Interviewer: The target is an acylphosphatase from Lactobacillaceae: MITNEIIVHGLVQGVGFRFMTKLVADQLHVFGTVENLANGDVRIVAQADSETMTHFLTKIKASPSPSGHVETMQVRELTDVQPLHSFRVTG

The starting binder is a nanobody, numbered sequentially along its chain: QVKLEESGGGLVQAGRSLRLSCAASEHNLGLYAMGWFRQAPGKERESVAVIEPGDGRTSYADSVKGRFTISRDNAKKTLYLQMNSLKPEDTAVYYCAANNYSTGLKVSWGQGTQVTVSS

Modelled complex:
Amino acid sequence: MITNEIIVHGLVQGVGFRFMTKLVADQLHVFGTVENLANGDVRIVAQADSETMTHFLTKIKASPSPSGHVETMQVRELTDVQPLHSFRVTG
Amino acid sequence: QVKLEESGGGLVQAGRSLRLSCAASEHNLGLYAMGWFRQAPGKERESVAVIEPGDGRTSYADSVKGRFTISRDNAKKTLYLQMNSLKPEDTAVYYCAANNYSTGLKVSWGQGTQVTVSS
Repeated sequence: MITNEIIVHGLVQGVGFRFMTKLVADQLHVFGTVENLANGDVRIVAQADSETMTHFLTKIKASPSPSGHVETMQVRELTDVQPLHSFRVTG
Repeated sequence: QVKLEESGGGLVQAGRSLRLSCAASEHNLGLYAMGWFRQAPGKERESVAVIEPGDGRTSYADSVKGRFTISRDNAKKTLYLQMNSLKPEDTAVYYCAANNYSTGLKVSWGQGTQVTVSS
């Protein structure tokens, strides 16, 4: 199990990005959260095995929302994170 | 879990209009993110339109912008997709989806309704 923080920059707010991220996460069995940040970015916390994480990041980079566009994606591994059991839109 | 049932599909000539309905089992649809999706034979399911909870901000796939409109009516517990200027490329099974963000539950899906657009 890997836990990553993913900061997504681009046309990612007001375009259904969080809803579509939730949908992708549910289908791939990824746990975590997604939220809009005040600066216009989207913050994702994702927890999954290594293979699933690679698939998830590929889907997010391509933008899960057809109205959205991902310009950059910064991925940072988090340590000491307890196991998660759902994927939620938190903000 | 909200239950969803689509209706209003059928065979329609290109250039004409059709309105899809999605009946929901819950009141207060404004608490839900909702959307319409479609899947043509041999293709992946794709997002068509999404409406956000709260203020109801909408978004659309580029291929349907200006032709399709998503809306909802809380009193009737119904999500709509108004499809104008239909094209053969719009032929697909159309699905309704919903999620209440506060619950952590998975996205709920309807059974789908077939739309066939003839030349």

Where do they meet?

Designer: The nanobody covers the target helix bearing F19, M20, K22 and L23, along with the loops around V15 and S67 and the strand containing R88 and V89. Target F19 is central, surrounded by side chains from the framework and all three CDRs. Every structure and outcome here is a computed prediction, plausible but untested by experiment.

Interviewer: In CDR3, A97 grazes target F19, while Y101 packs against F19 and V89. What does A97V/Y101V do?

Designer: Predicted affinity decreases sharply, and no reliable pose emerges. Branched valines may fit poorly around target F19, but neither mutation can be blamed individually.

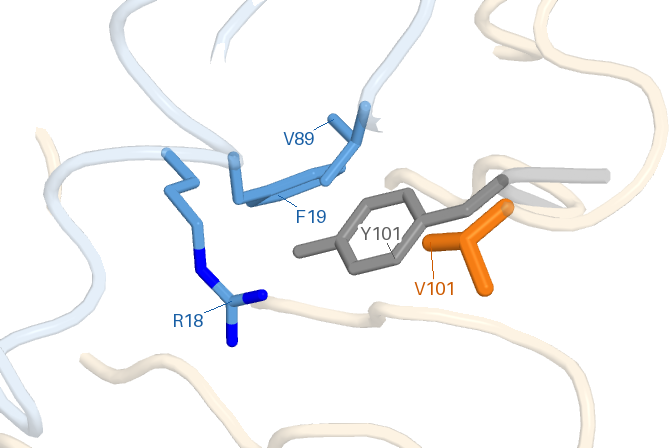
Y101V overlaid on the earlier pose near target R18, F19 and V89, with the old side chain gray, the new one orange and target residues blue. Throughout, dashed lines are the polar contacts of just the one model drawn; only those that persist from model to model count as bonds in the text.

Interviewer: Y101D/G104T replaces that tyrosine and a CDR3 glycine lightly touching target K22 and S86 through R88. How does it fare?

Designer: The calculation strongly disfavors it and cannot place it confidently. A charge beside the nonpolar target F19 and V89 could be costly, though threonine may also contribute.

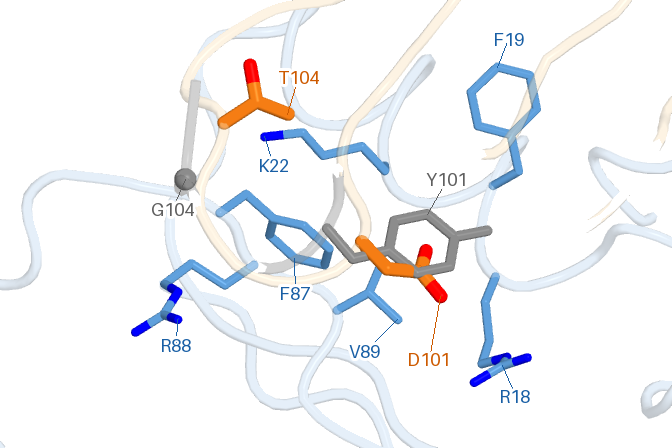
Y101D/G104T overlaid on the earlier pose near target F19, K22, R88 and V89.

Interviewer: And G104N alone, at that lightly touching glycine?

Designer: Predicted affinity is essentially unchanged. Asparagine packs against target R88 and hydrogen-bonds to it, perhaps only repaying the cost of displacing water. The baseline stays.

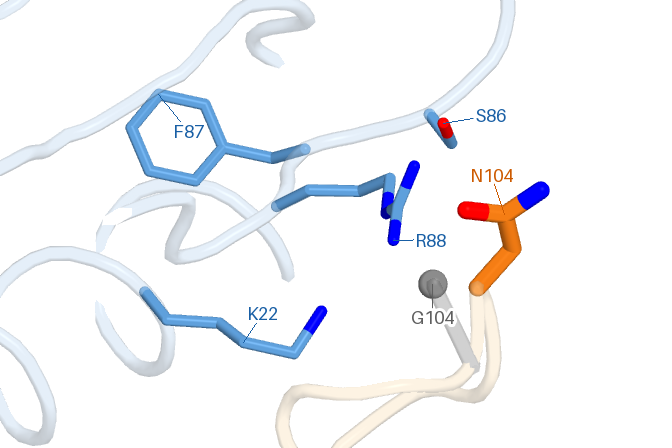
G104N beside target K22, S86, F87 and R88.

Interviewer: Y101K/S102V changes the tyrosine and its neighbor, whose backbone hydrogen-bonds to target R88. What happens?

Designer: A much weaker binder is expected, with an uncertain pose. Lysine may be unwelcome near the positive target R18, but valine's part is unresolved.

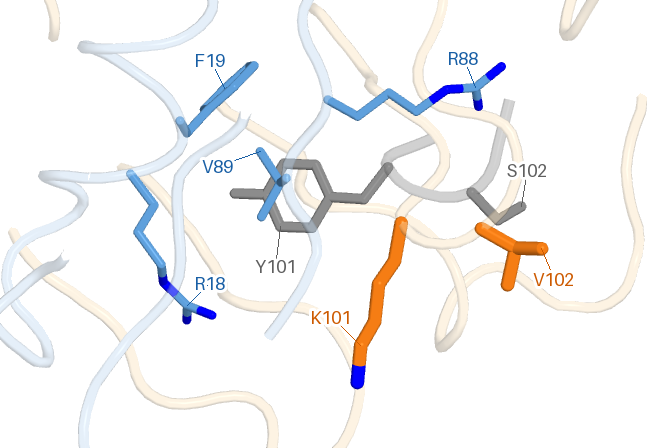
Y101K/S102V near target R18, F19, R88 and V89.

Interviewer: R57 in CDR2 rests on target G14. V107 in CDR3 packs against target F19, K22 and L23, and its backbone bonds to D26. What about R57G/V107I?

Designer: Predicted affinity increases, making this the baseline. I107 keeps the packing without the D26 bond, and G57 only brushes target G14. Binder E52 gains packing and a hydrogen bond at target G16, and S59 bonds to target S65, while A61 and K106 lose their contacts with target P66 and D26. Isoleucine may fill the helix surface better, or losing arginine may let CDR2 settle.

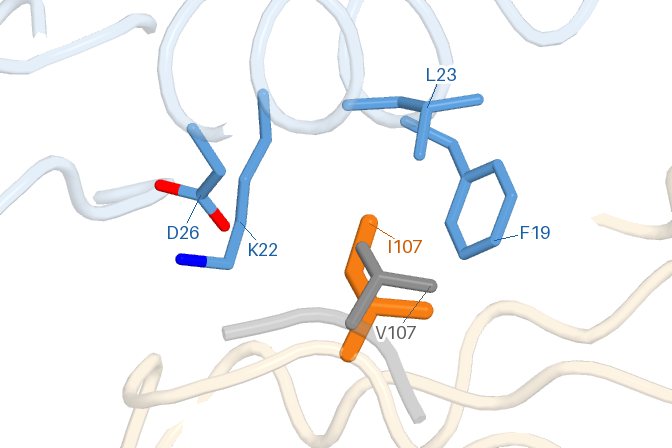
V107I against target F19, K22, L23 and D26.

Interviewer: E52 now touches target G14, bonds to the G16 backbone and forms a salt bridge with R18. Y101 packs on target R18 and V89 and bonds to the F19 backbone. How does E52P/Y101R compare?

Designer: It is heavily disfavored by the calculation, with no dependable pose. Proline cannot supply glutamate's polar interactions, and arginine brings like charge toward target R18. Either could be responsible.

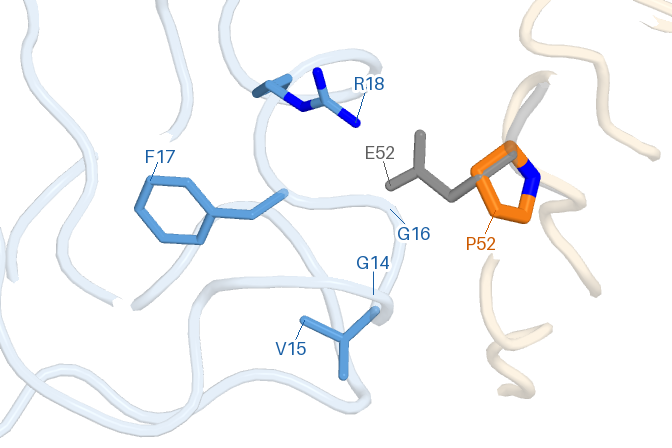
E52P overlaid on the earlier pose near target G14 through R18.

Interviewer: Y101D/L105F changes the same tyrosine and a CDR3 leucine whose backbone bonds to target K22. The result?

Designer: Predicted affinity decreases greatly. D101 retains only the packing on target V89, and F105 scarcely reaches K22. Losing both hydrogen bonds may loosen the loop.

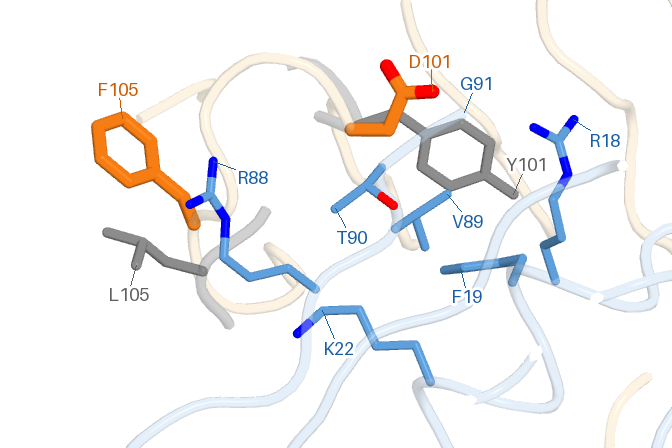
Y101D/L105F near target R18, F19, K22 and V89.

Interviewer: S59 in CDR2 packs on target V15 and hydrogen-bonds to its backbone, S65 and S67. S102 now only skims target R88. What does S59N/S102N give?

Designer: It is expected to be a weaker binder. N59 keeps the packing but none of those bonds, and N102 still only skims R88. A61 regains target P66, but E52 loses its packing on target G16 and Y101 its bond to target F19. The lost polar network is the likely cost.

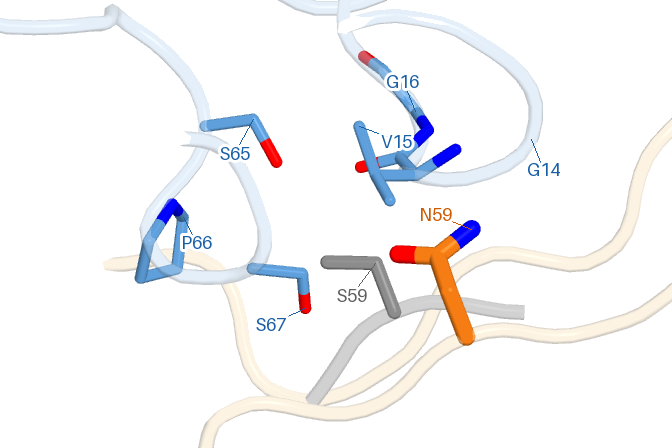
S59N among target V15, S65, P66 and S67.

Interviewer: N99 in CDR3 lies against target F19 and K22, and I107 touches both plus L23. What about N99E/I107Y?

Designer: The calculation disfavors it severely and finds no trustworthy pose. Glutamate might be buried against target F19, or tyrosine might be too bulky for the helix face.

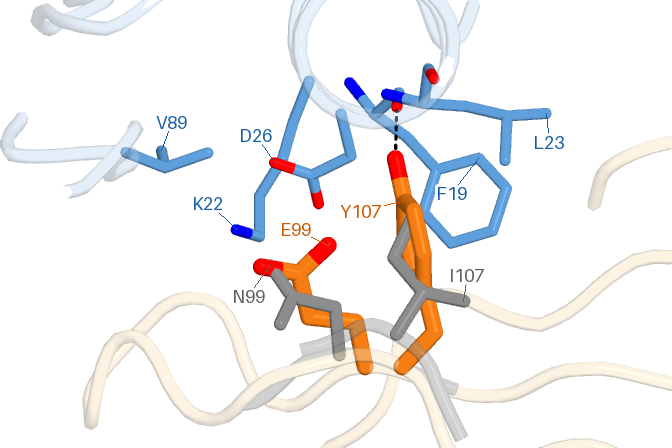
N99E/I107Y near target F19, K22, L23 and D26.

Interviewer: What does S59N do alone to the serine linking target V15, S65 and S67?

Designer: Predicted affinity decreases. Asparagine keeps its packing and bond at target V15 but loses S65 and S67, and the same E52 and Y101 contacts disappear again. Serine's short hydroxyl seems better sized to bridge these loops.

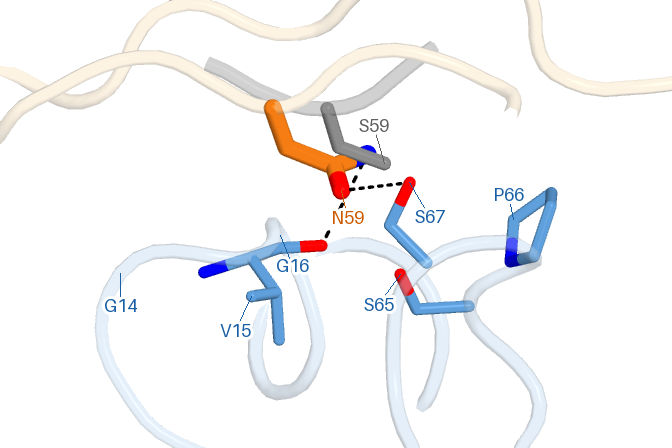
S59N between target V15, S65 and S67.

Interviewer: And G56A/S59N, which also changes a CDR2 glycine at the edge of target G14?

Designer: This variant is expected to be a far weaker binder, and its placement is uncertain. It fares worse than S59N alone, so alanine apparently adds a penalty, perhaps by restricting the turn.

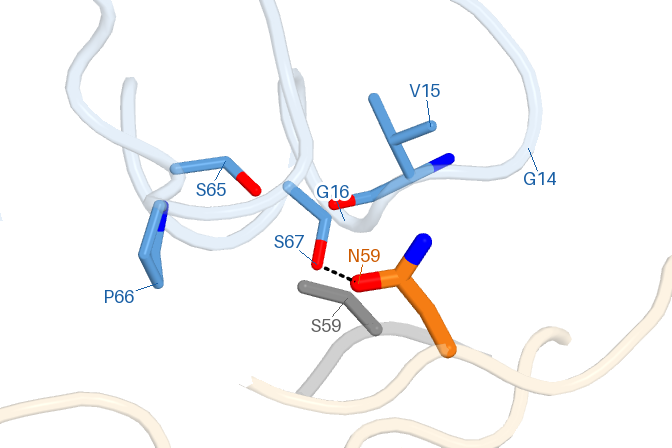
S59N near target G14, V15, S65 and S67.

Interviewer: How about Y101D by itself, replacing the ring that contacts target R18, F19 and V89?

Designer: There is a large decrease in predicted affinity, with no credible pose. Aspartate alone is enough, despite the nearby positive R18. That could reflect either the missing ring or the added charge.

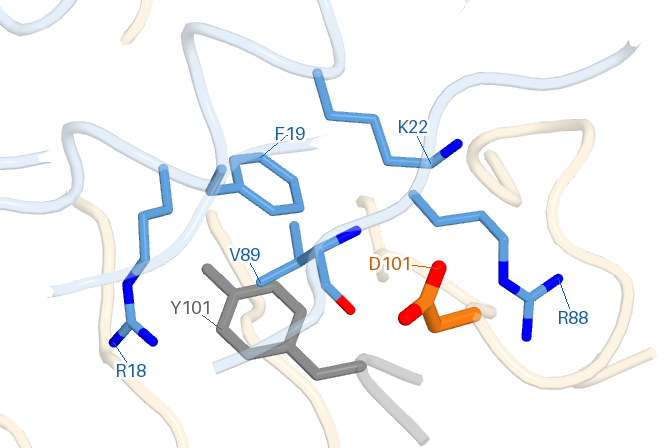
Y101D overlaid on the earlier pose near target R18, F19 and V89.

Interviewer: Y101A trims the same ring to a methyl group. What follows?

Designer: The calculation rates it about level with the baseline, which stays. Alanine hardly touches target V89 and N99 loses target K22, but G104 gains a backbone-to-backbone bond with V89, which may compensate. So the ring is dispensable, and aspartate's problem is more likely its charge.

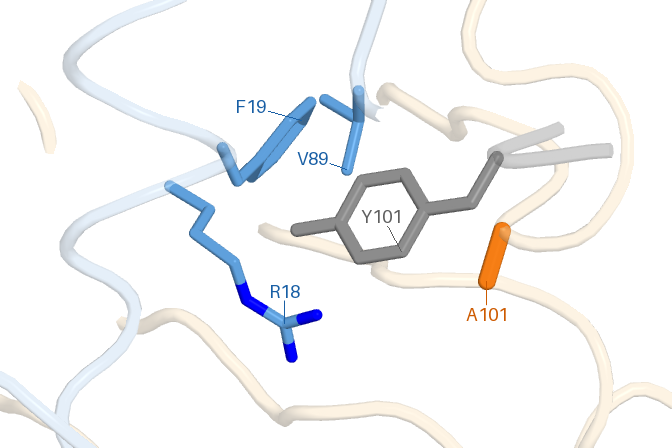
Y101A beside target R18, F19 and V89.

Interviewer: G57N/S59R alters the glycine brushing target G14 and the serine bridging the target loops. What is predicted?

Designer: Affinity is predicted to decrease steeply, and no convincing pose remains. Arginine probably cannot fit where serine does, consistent with S59N, though the effect of N57 is not isolated.

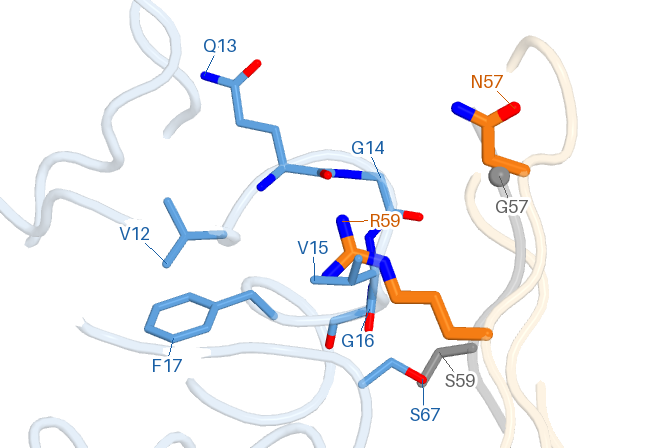
G57N/S59R overlaid on the earlier pose near target G14, V15 and S67.

Interviewer: What about S102K, at the serine just skimming target R88?

Designer: The calculation favors it, and it becomes the baseline. K102 hydrogen-bonds to target R88 through its backbone. No side-chain contact explains the gain, so lysine may act by shifting the loop.

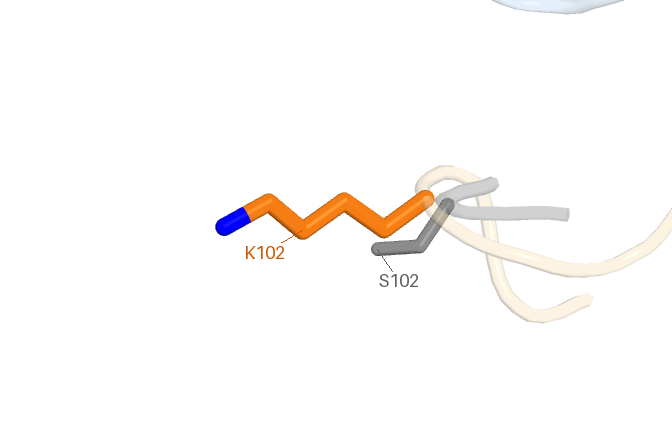
S102K, with no target residue close enough to be drawn.

Interviewer: N99 packs on target F19 and K22, and Y101 now on R18 and V89. How does N99H/Y101F fare?

Designer: It is expected to be a stronger binder and is carried forward. H99 keeps asparagine's partners, while F101 packs on target F19 as well as R18 and V89. The two rings may enclose F19 more snugly, though the credit cannot be divided.

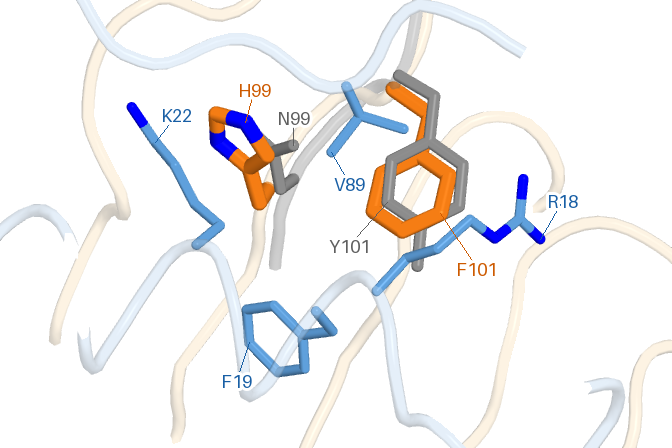
N99H/Y101F against target R18, F19, K22 and V89.

Interviewer: Which design is best overall?

Designer: That one, R57G/N99H/Y101F/S102K/V107I, which has a confidently modelled interface and far higher predicted affinity than the start: QVKLEESGGGLVQAGRSLRLSCAASEHNLGLYAMGWFRQAPGKERESVAVIEPGDGGTSYADSVKGRFTISRDNAKKTLYLQMNSLKPEDTAVYYCAAHNFKTGLKISWGQGTQVTVSS

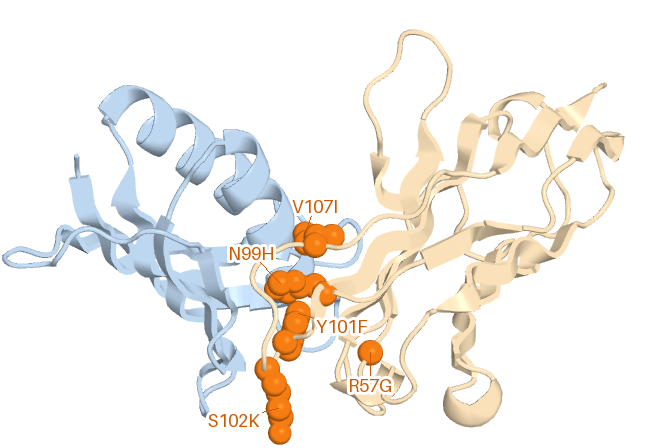
The final complex, with the target pale blue, the binder pale orange and side chains that differ from the start as orange spheres.

Interviewer: What does this target want from a binder?

Designer: The predictions favor a largely nonpolar cradle for its helix. Binder A33, F37, V50, H99, F101 and I107 surround target F19, while F37, S47, V50, I107 and W109 cover target M20 and L23 between them. At the rim, they favor a small hydroxyl at binder 59 bridging target V15, S65 and S67. Binder E52 bonds to target G16, and the backbones of Y60 and L105 bond to target S67 and K22.

Position 101 accepts an aromatic ring or alanine, whereas every variant with a charge there is strongly disfavored. Lysine is favored at 102, although its bond to target R88 is absent from the final model. The calculations argue against enlarging S59 and probably G56. Proline at 52, glutamate at 99 and tyrosine at 107 are also suspect, but each appears only alongside another mutation.